The target is the S-adenosylmethionine decarboxylase proenzyme of Paenibacillus, the precursor of an enzyme of polyamine synthesis. Its site is a largely helical surface with a hydrophobic patch and several polar side chains, and the binder is a nanobody.

Target sequence: MQYSTYGRHTVVDVWGVDASFLDNVDFLRLIMVNAAVKSSATVLSVIHKKFEPSGCSILVLLSESHLSIHTYPKEGFAAIDGYTCGKRVDPKIAVDYLVDILQPKKIYTKTLIRGSNEIVVLD

Starting nanobody: EVQLVESGGGLVQPGRSLTLSCAASGSISMADVMGWYRQAPGKQRELVAAIRFIVIRYADSVKGRFTISRDNAKNSIYLQMNSLRPEDTALYYCARSEGFSSPLDYWGQGTQVTVSS

Structure prediction before any mutation:
């Protein structure tokens, strides 16, 4: 049996997102789960923390690793990342689904290849 | 497959109100983009309003006058049109897509709205 440590780690910063979306924990939990399912990942657990006066963090544990979001409603900003091991599940699918729903004015994205000789940054 | 049926169009005077309804059959979820589009004679079809989960988009020309809403129990979406203007005269379509950046994949037959003195 051969094992692979290969994984893709997609990170995305979104700006110009409506603050009411970014402060709505129930909405964010729902779309995070839907994003995982859209990417064919298997959701194992969801945990969250609502912060005062605003903002939240949501972590979705997957059989394939994780998705996360951290929101800053006043700034219209969220940091999103998806990390999946192997080649079957592409975290970019999940991230793109979230970006389409959130309708940001500006996005920055990078994908890292992990689990080989070095961490490779893709453009 | 999905069938969309619009209703509620008609002839109204400027400044009046009208409510359009769109009943959906088939597999429609809150994750789908549901929207109202309109086409006036000789013009291209344009977005009026769209809804996905809690995310709502309006055309600039209708903001503050029109309100889109969804009733999940009735599998329906609505367009409340207030302060109607002659420029709102068009055939109004209900349509569905998988995402805001995705092409529309289902359409209704349309309902005519005519705003005239």
């Amino acid at each position: 049996m051969q094992y692979s440590t290969y994984g893709r780690h997609t990170v995305v910063d979104v700006w110009g997102v409506d603050a009411s979306f970014l402060d709505n924990v129930d909405f964010l939990r729902l779309i995070m789960v839907n994003a995982a399912v859209k990417s064919s990942a298997t959701v194992l657990s969801v945990i969250h923390k609502k912060f005062e006066p605003s903002g939240c963090s949501i972590l979705v544990l997957l059989s394939e690793s994780h998705l996360s979001i951290h929101t800053y409603p006043k700034e219209g900003f969220a940091a999103i990342d998806g990390y999946t091991c192997g080649k079957r599940v592409d975290p970019k699918i999940a991230v793109d689904y979230l970006v389409d729903i959130l309708q940001p004015k500006k996005i920055y994205t990078k994908t890292l290849i992990r689990g080989s000789n070095e961490i490779v940054v893709l453009d | 497959e999905v069938q969309l049926v619009e209703s509620g169009g008609g002839l109204v005077q400027p400044g009046r109100s009208l409510t359009l309804s769109c009943a959906a059959s088939g597999s429609i979820s809150m994750a789908d983009v549901m929207g109202w589009y309109r086409q006036a004679p000789g013009k291209q079809r344009e977005l009026v309003a769209a809804i996905r989960f809690i995310v709502i988009r309006y055309a600039d020309s209708v903001k503050g006058r029109f309100t889109i809403s969804r009733d999940n129990a009735k599998n329906s979406i609505y367009l409340q049109m207030n302060s109607l203007r002659p420029e709102d005269t068009a055939l109004y379509y209900c349509a569905r897509s998988e995402g805001f950046s995705s092409p529309l994949d289902y359409w209704g037959q349309g309902t005519q709205v005519t705003v005239s003195s």

All structures and outcomes described here come from computation rather than experiment. Residues are numbered sequentially along each chain, not by an antibody scheme.

In the starting design, the binder's CDR2 lays F53, I54 and V55 across the patch formed by target F21, F27, L30, I31 and I101. Target D100 forms a salt bridge with binder R52 and hydrogen bonds with F100 and S101 of CDR3. This design is the first running best.

The first variant combines V55P in CDR2 with E98A in CDR3, and it ranks far worse. Binder V55 had rested against target F21, F27 and I101, whereas E98 only grazed target K38. The variant cannot be placed reliably on the target, so its contacts are unknown. Proline restricts the backbone and may distort CDR2, but the two mutations are not separated.

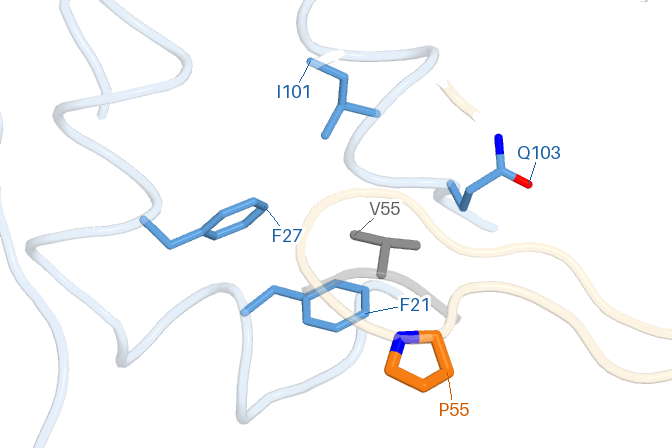
V55P laid onto the earlier pose, with the old side chain gray, the new one orange, and target F21, F27, I101 and Q103 blue. In every panel, a dashed line is a polar contact in that particular model; the discussion ignores those that don't recur across predictions.

With A31L in CDR1 and F53Y in CDR2, the modelled interface improves. The alanine scarcely reached target N34 and Y97, while the longer leucine settles against target L30 and N34, plausibly filling spare room. Tyrosine keeps the ring's contacts with target F27 and L30 but gives up those with I31 and I101. Elsewhere, binder M30 meets target L30, and binder E98 forms a salt bridge with target K38. The mutations share the credit, and both enter the running best.

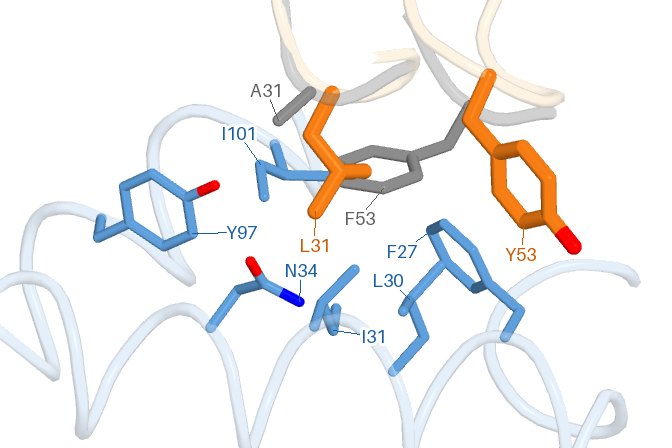
F53Y and A31L among target F27, L30, I31, N34, Y97 and I101.

Pairing M30L in CDR1 with V55N makes the modelled interface deteriorate sharply. Binder M30 had touched target L30, and V55 the rings of target F21 and F27. No dependable pose emerges. An amide is a poor substitute for valine against nonpolar rings, which may explain the loss, although M30L could contribute.

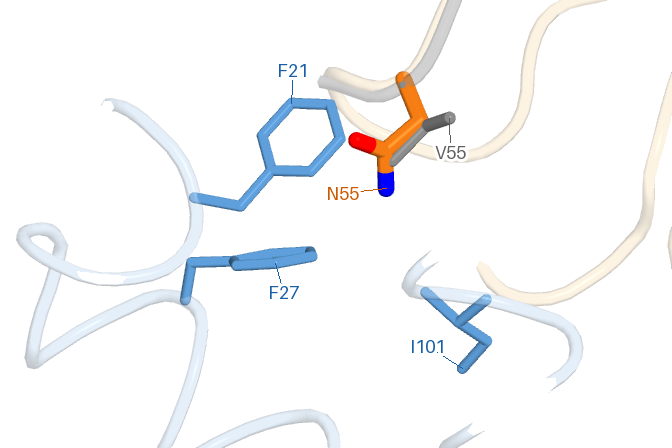
V55N overlaid on the earlier pose beside target F21, F27 and I101.

The variant carrying L31H and Y53W ranks far worse. Binder L31 and Y53 had together covered target F27, L30 and N34, and where their replacements sit is uncertain. Histidine is more polar than leucine and tryptophan bulkier than tyrosine, so either might upset the fit around target L30.

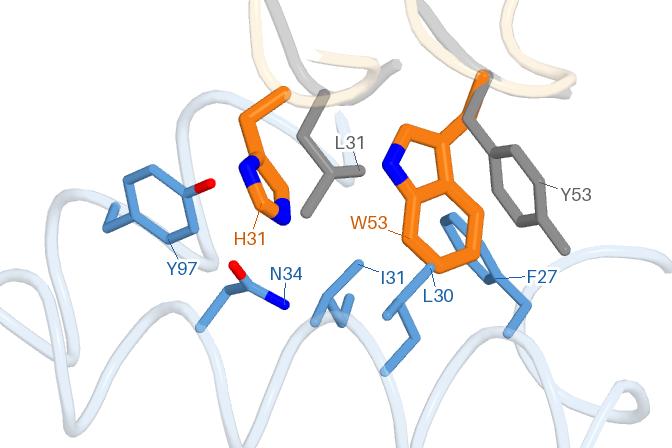
Y53W and L31H on the earlier pose, with target F27, L30, I31 and N34.

L31H next appears with S101H in CDR3, and the result again ranks much worse. Binder S101 had hydrogen-bonded to target D100 through both backbone and side chain, an arrangement that a large ring may not preserve. The model settles on no clear pose. Suspicion also falls on the recurring L31H, but it is never tested alone.

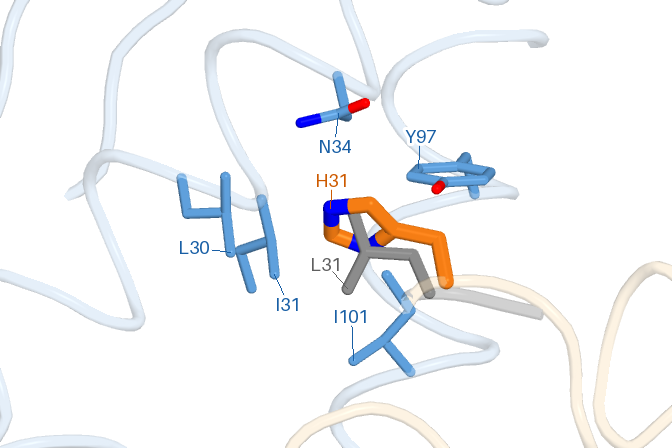
L31H on the earlier pose near target L30, I31, N34 and Y97.

With L31G and S101D, the modelled interface deteriorates severely. Glycine removes the side chain that lay against target L30 and N34, and aspartate would bring a negative charge up to target D100. Lost packing and charge repulsion are both plausible, though there is no trustworthy pose to confirm either.

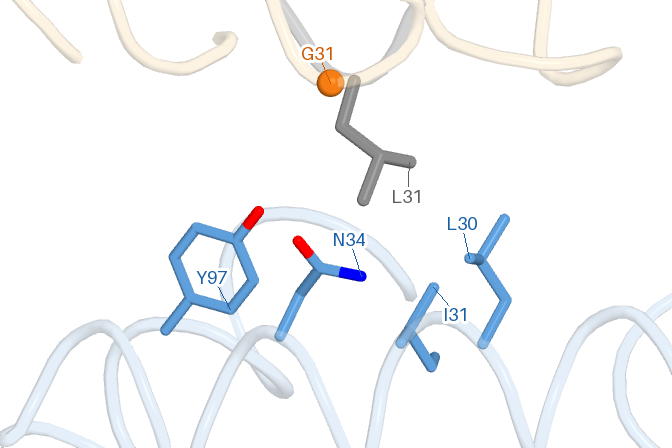
L31G set into the earlier pose, with target L30, I31, N34 and Y97.

M30I, together with L104P in CDR3, ranks better. The contacts do not explain why: isoleucine only brushes target L30, where methionine had packed, and binder position 104 has no lasting contact before or after. An effect on loop shape is possible. Both mutations are carried forward.

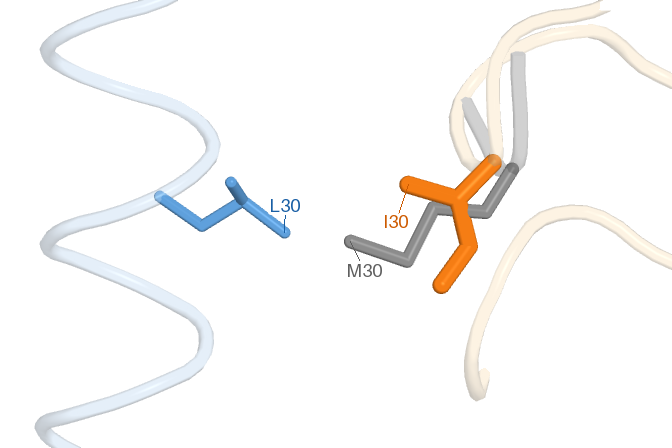
Binder mutation M30I beside target L30.

R52A with E98D leaves the ranking about level, and the running best stands. Alanine gives up the salt bridge to target D100 and most of the contact with target I101, while D98, like the glutamate, only skims target K38. Binder F100 shifts its packing from target D100 to I101, and binder R57 loses a hydrogen bond to target Q103. The R52 salt bridge thus appears dispensable here, perhaps because water competes well for surface charges.

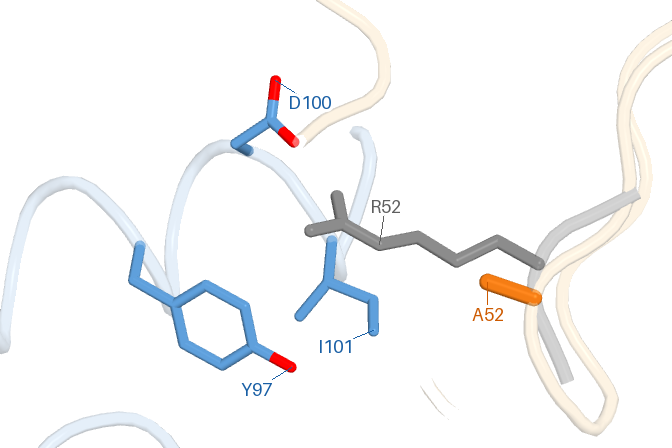
R52A with target Y97, D100 and I101.

A variant bearing Y53M and F100R ranks far worse. The binder gives up the ring that lay on target F27 and L30, and the one that lay along target D100 and Q103. Flexible side chains may replace these flat surfaces poorly, but the pose is too uncertain to show which loss matters.

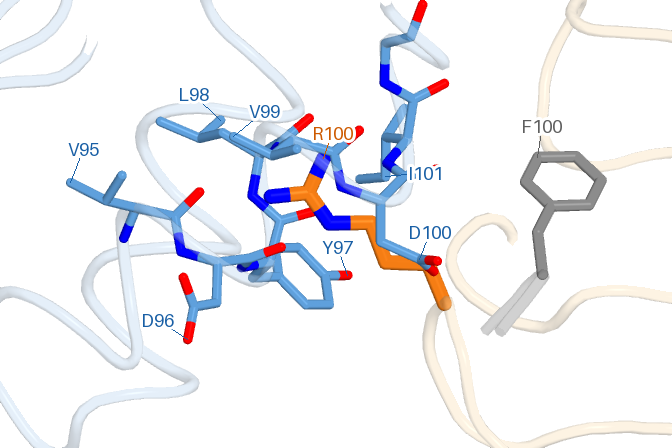
F100R on the earlier pose, beside the target stretch from V95 to L102.

When F100H is combined with S101K, the modelled interface deteriorates greatly. Both original residues made backbone hydrogen bonds to target D100, and the variant has no well-defined placement. Backbone bonds can in principle survive substitution, but lysine lacks serine's short hydroxyl and histidine is more polar than phenylalanine, so the loop may no longer seat in the same way.

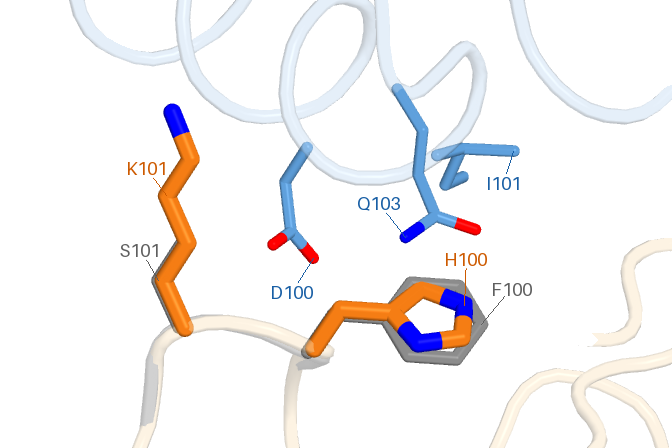
F100H and S101K near target D100, I101 and Q103.

R52L with E98D ranks about the same as the running best and is not kept. Leucine retains contact with target I101 but cannot pair with target D100. Binder D98 now forms a salt bridge with target K38, while binder I54 and F100 gain contact with target N24 and I101, respectively. These gains may offset the loss, and arginine again seems optional, at least alongside E98D.

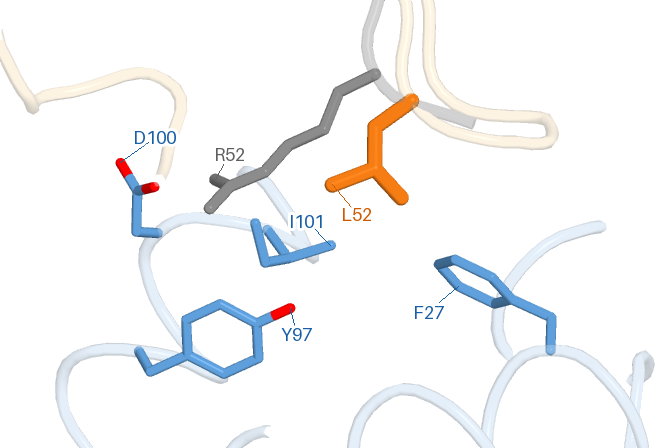
R52L among target F27, Y97, D100 and I101.

The combination of L31I with R57L in CDR2 ranks worse. In the running best, binder L31 fits against target L30, I31 and N34, whereas isoleucine, branched nearer the backbone, only grazes target N34 and Y97. Leucine at 57 touches target Q103 but loses the hydrogen bond. Binder Y53 gains packing with target I31 and hydrogen bonds to target N34 and Y97, apparently too little to compensate.

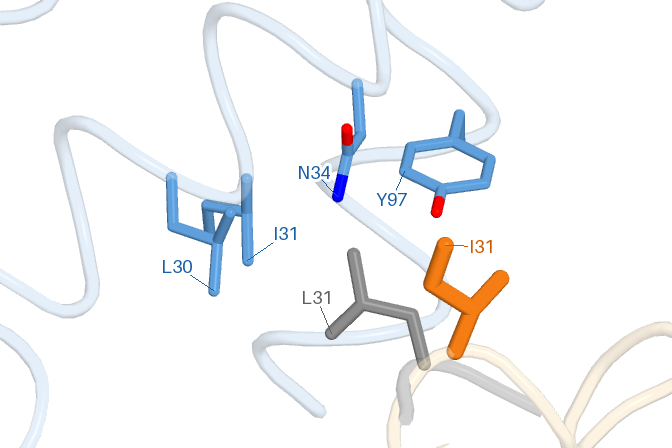
Binder mutation L31I with target L30, I31, N34 and Y97.

V55L and E98R together rank far worse. Leucine keeps the hydrophobic character of V55 but may be too long for its place against target F21 and F27. Arginine at 98 would put a positive charge near target K38. With no credible pose for the variant, both explanations remain conjecture.

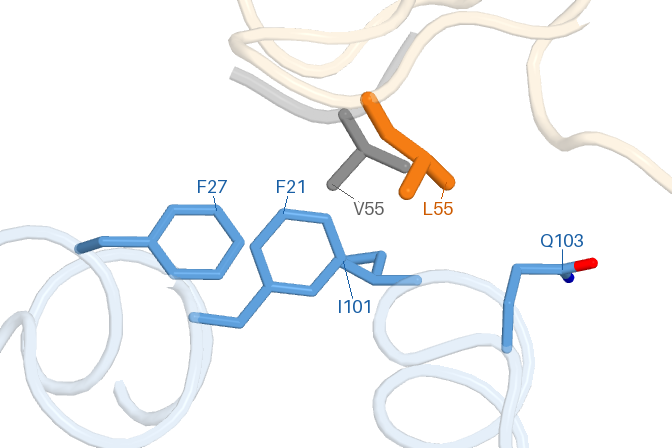
V55L beside target F21, F27, I101 and Q103.

Under L31Y and R52H, the modelled interface deteriorates steeply. Tyrosine still meets target L30 and N34 but not I31, and histidine keeps target I101 without the salt bridge to D100. Binder I54 and F100 add contacts with target N24 and I101, so the contacts alone hardly account for so large a fall. Since other replacements of R52 are tolerated, tyrosine is the likelier cause, though those variants also carried E98D.

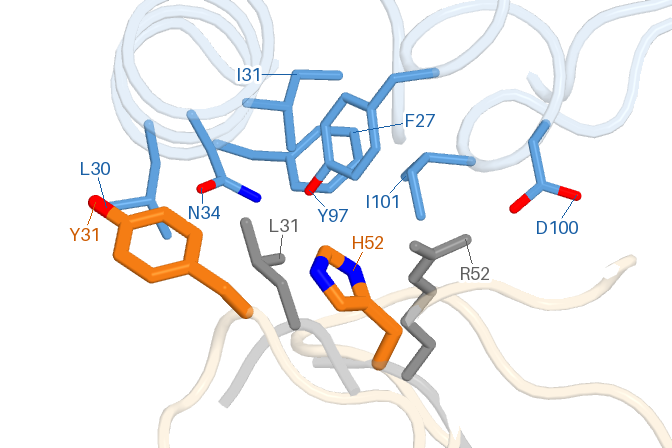
L31Y and R52H with target L30, I31, N34, D100 and I101.

The variant with V55Y and R57K ranks much worse. Tyrosine may crowd target F21 and F27, and lysine may not reproduce arginine's hydrogen bond to target Q103. The new contacts cannot be read with confidence.

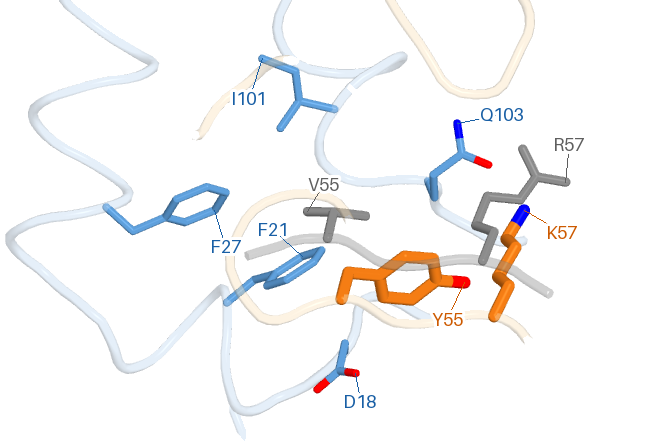
V55Y and R57K near target D18, F21, F27, I101 and Q103.

With S29F in CDR1 and G99N in CDR3, the modelled interface improves. Binder S29 had no consistent contact, and the phenylalanine now reaches target N34. Binder G99 hardly met target D100, and the asparagine now lies against it. Each seems to add contact surface at an underused position, though their shares are unknown. Both join the running best.

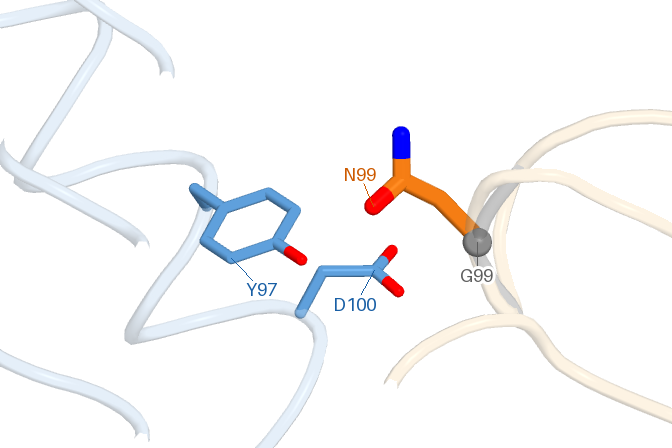
G99N beside target Y97 and D100.

Y53K with F100G ranks far worse. Lysine would bring a charge to the nonpolar surface of target F27 and L30, and glycine removes the ring that rested on target D100 and Q103. No reliable pose remains, and either change could be responsible.

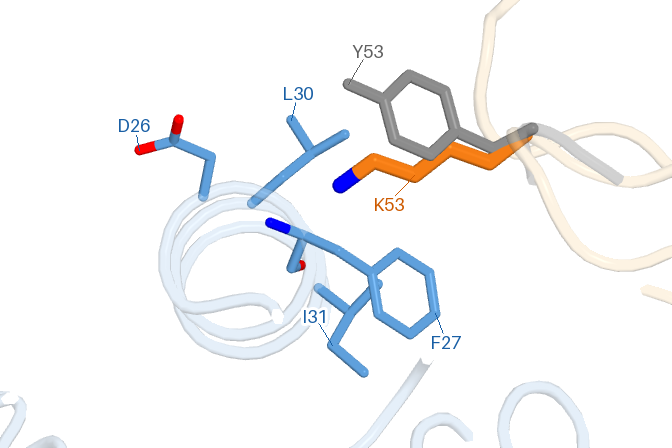
Y53K laid onto the earlier pose, with target D26, F27, L30 and I31.

The best design overall carries S29F, M30I, A31L, F53Y, G99N and L104P. It ranks far better than the start, and its interface is predicted with confidence.

Final nanobody: EVQLVESGGGLVQPGRSLTLSCAASGSIFILDVMGWYRQAPGKQRELVAAIRYIVIRYADSVKGRFTISRDNAKNSIYLQMNSLRPEDTALYYCARSENFSSPPDYWGQGTQVTVSS

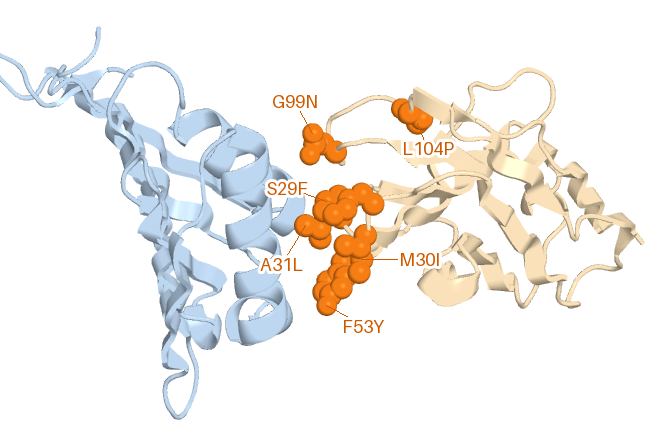
The whole final complex, with the target pale blue, the binder pale orange, and side chains that differ from the start as orange spheres.

Against this target, the predictions favor closely fitted nonpolar side chains over the hydrophobic patch. Binder I54 and V55 cover target F21 and F27, an aromatic residue at 53 covers target F27 and L30, and leucine at 31 meets target L30, I31 and N34, with F29 extending the contact at N34. Around target D100, they favor binder F100 and S101, which supply packing and hydrogen bonds, with N99 alongside. An acidic residue at binder position 98 suits target K38, and R57 lies against target Q103. Position 52 is more permissive, accepting alanine or leucine when accompanied by E98D.

Because the mutations come in pairs, what to avoid is less certain for any single position. The predictions disfavor variants that replace binder V55 with proline, a polar residue or a larger one, that exchange L31 for glycine, isoleucine or a ring, or that put tryptophan or a flexible chain at 53. They likewise disfavor those that give up F100 or place a bulky or charged side chain at binder position 101, next to target D100.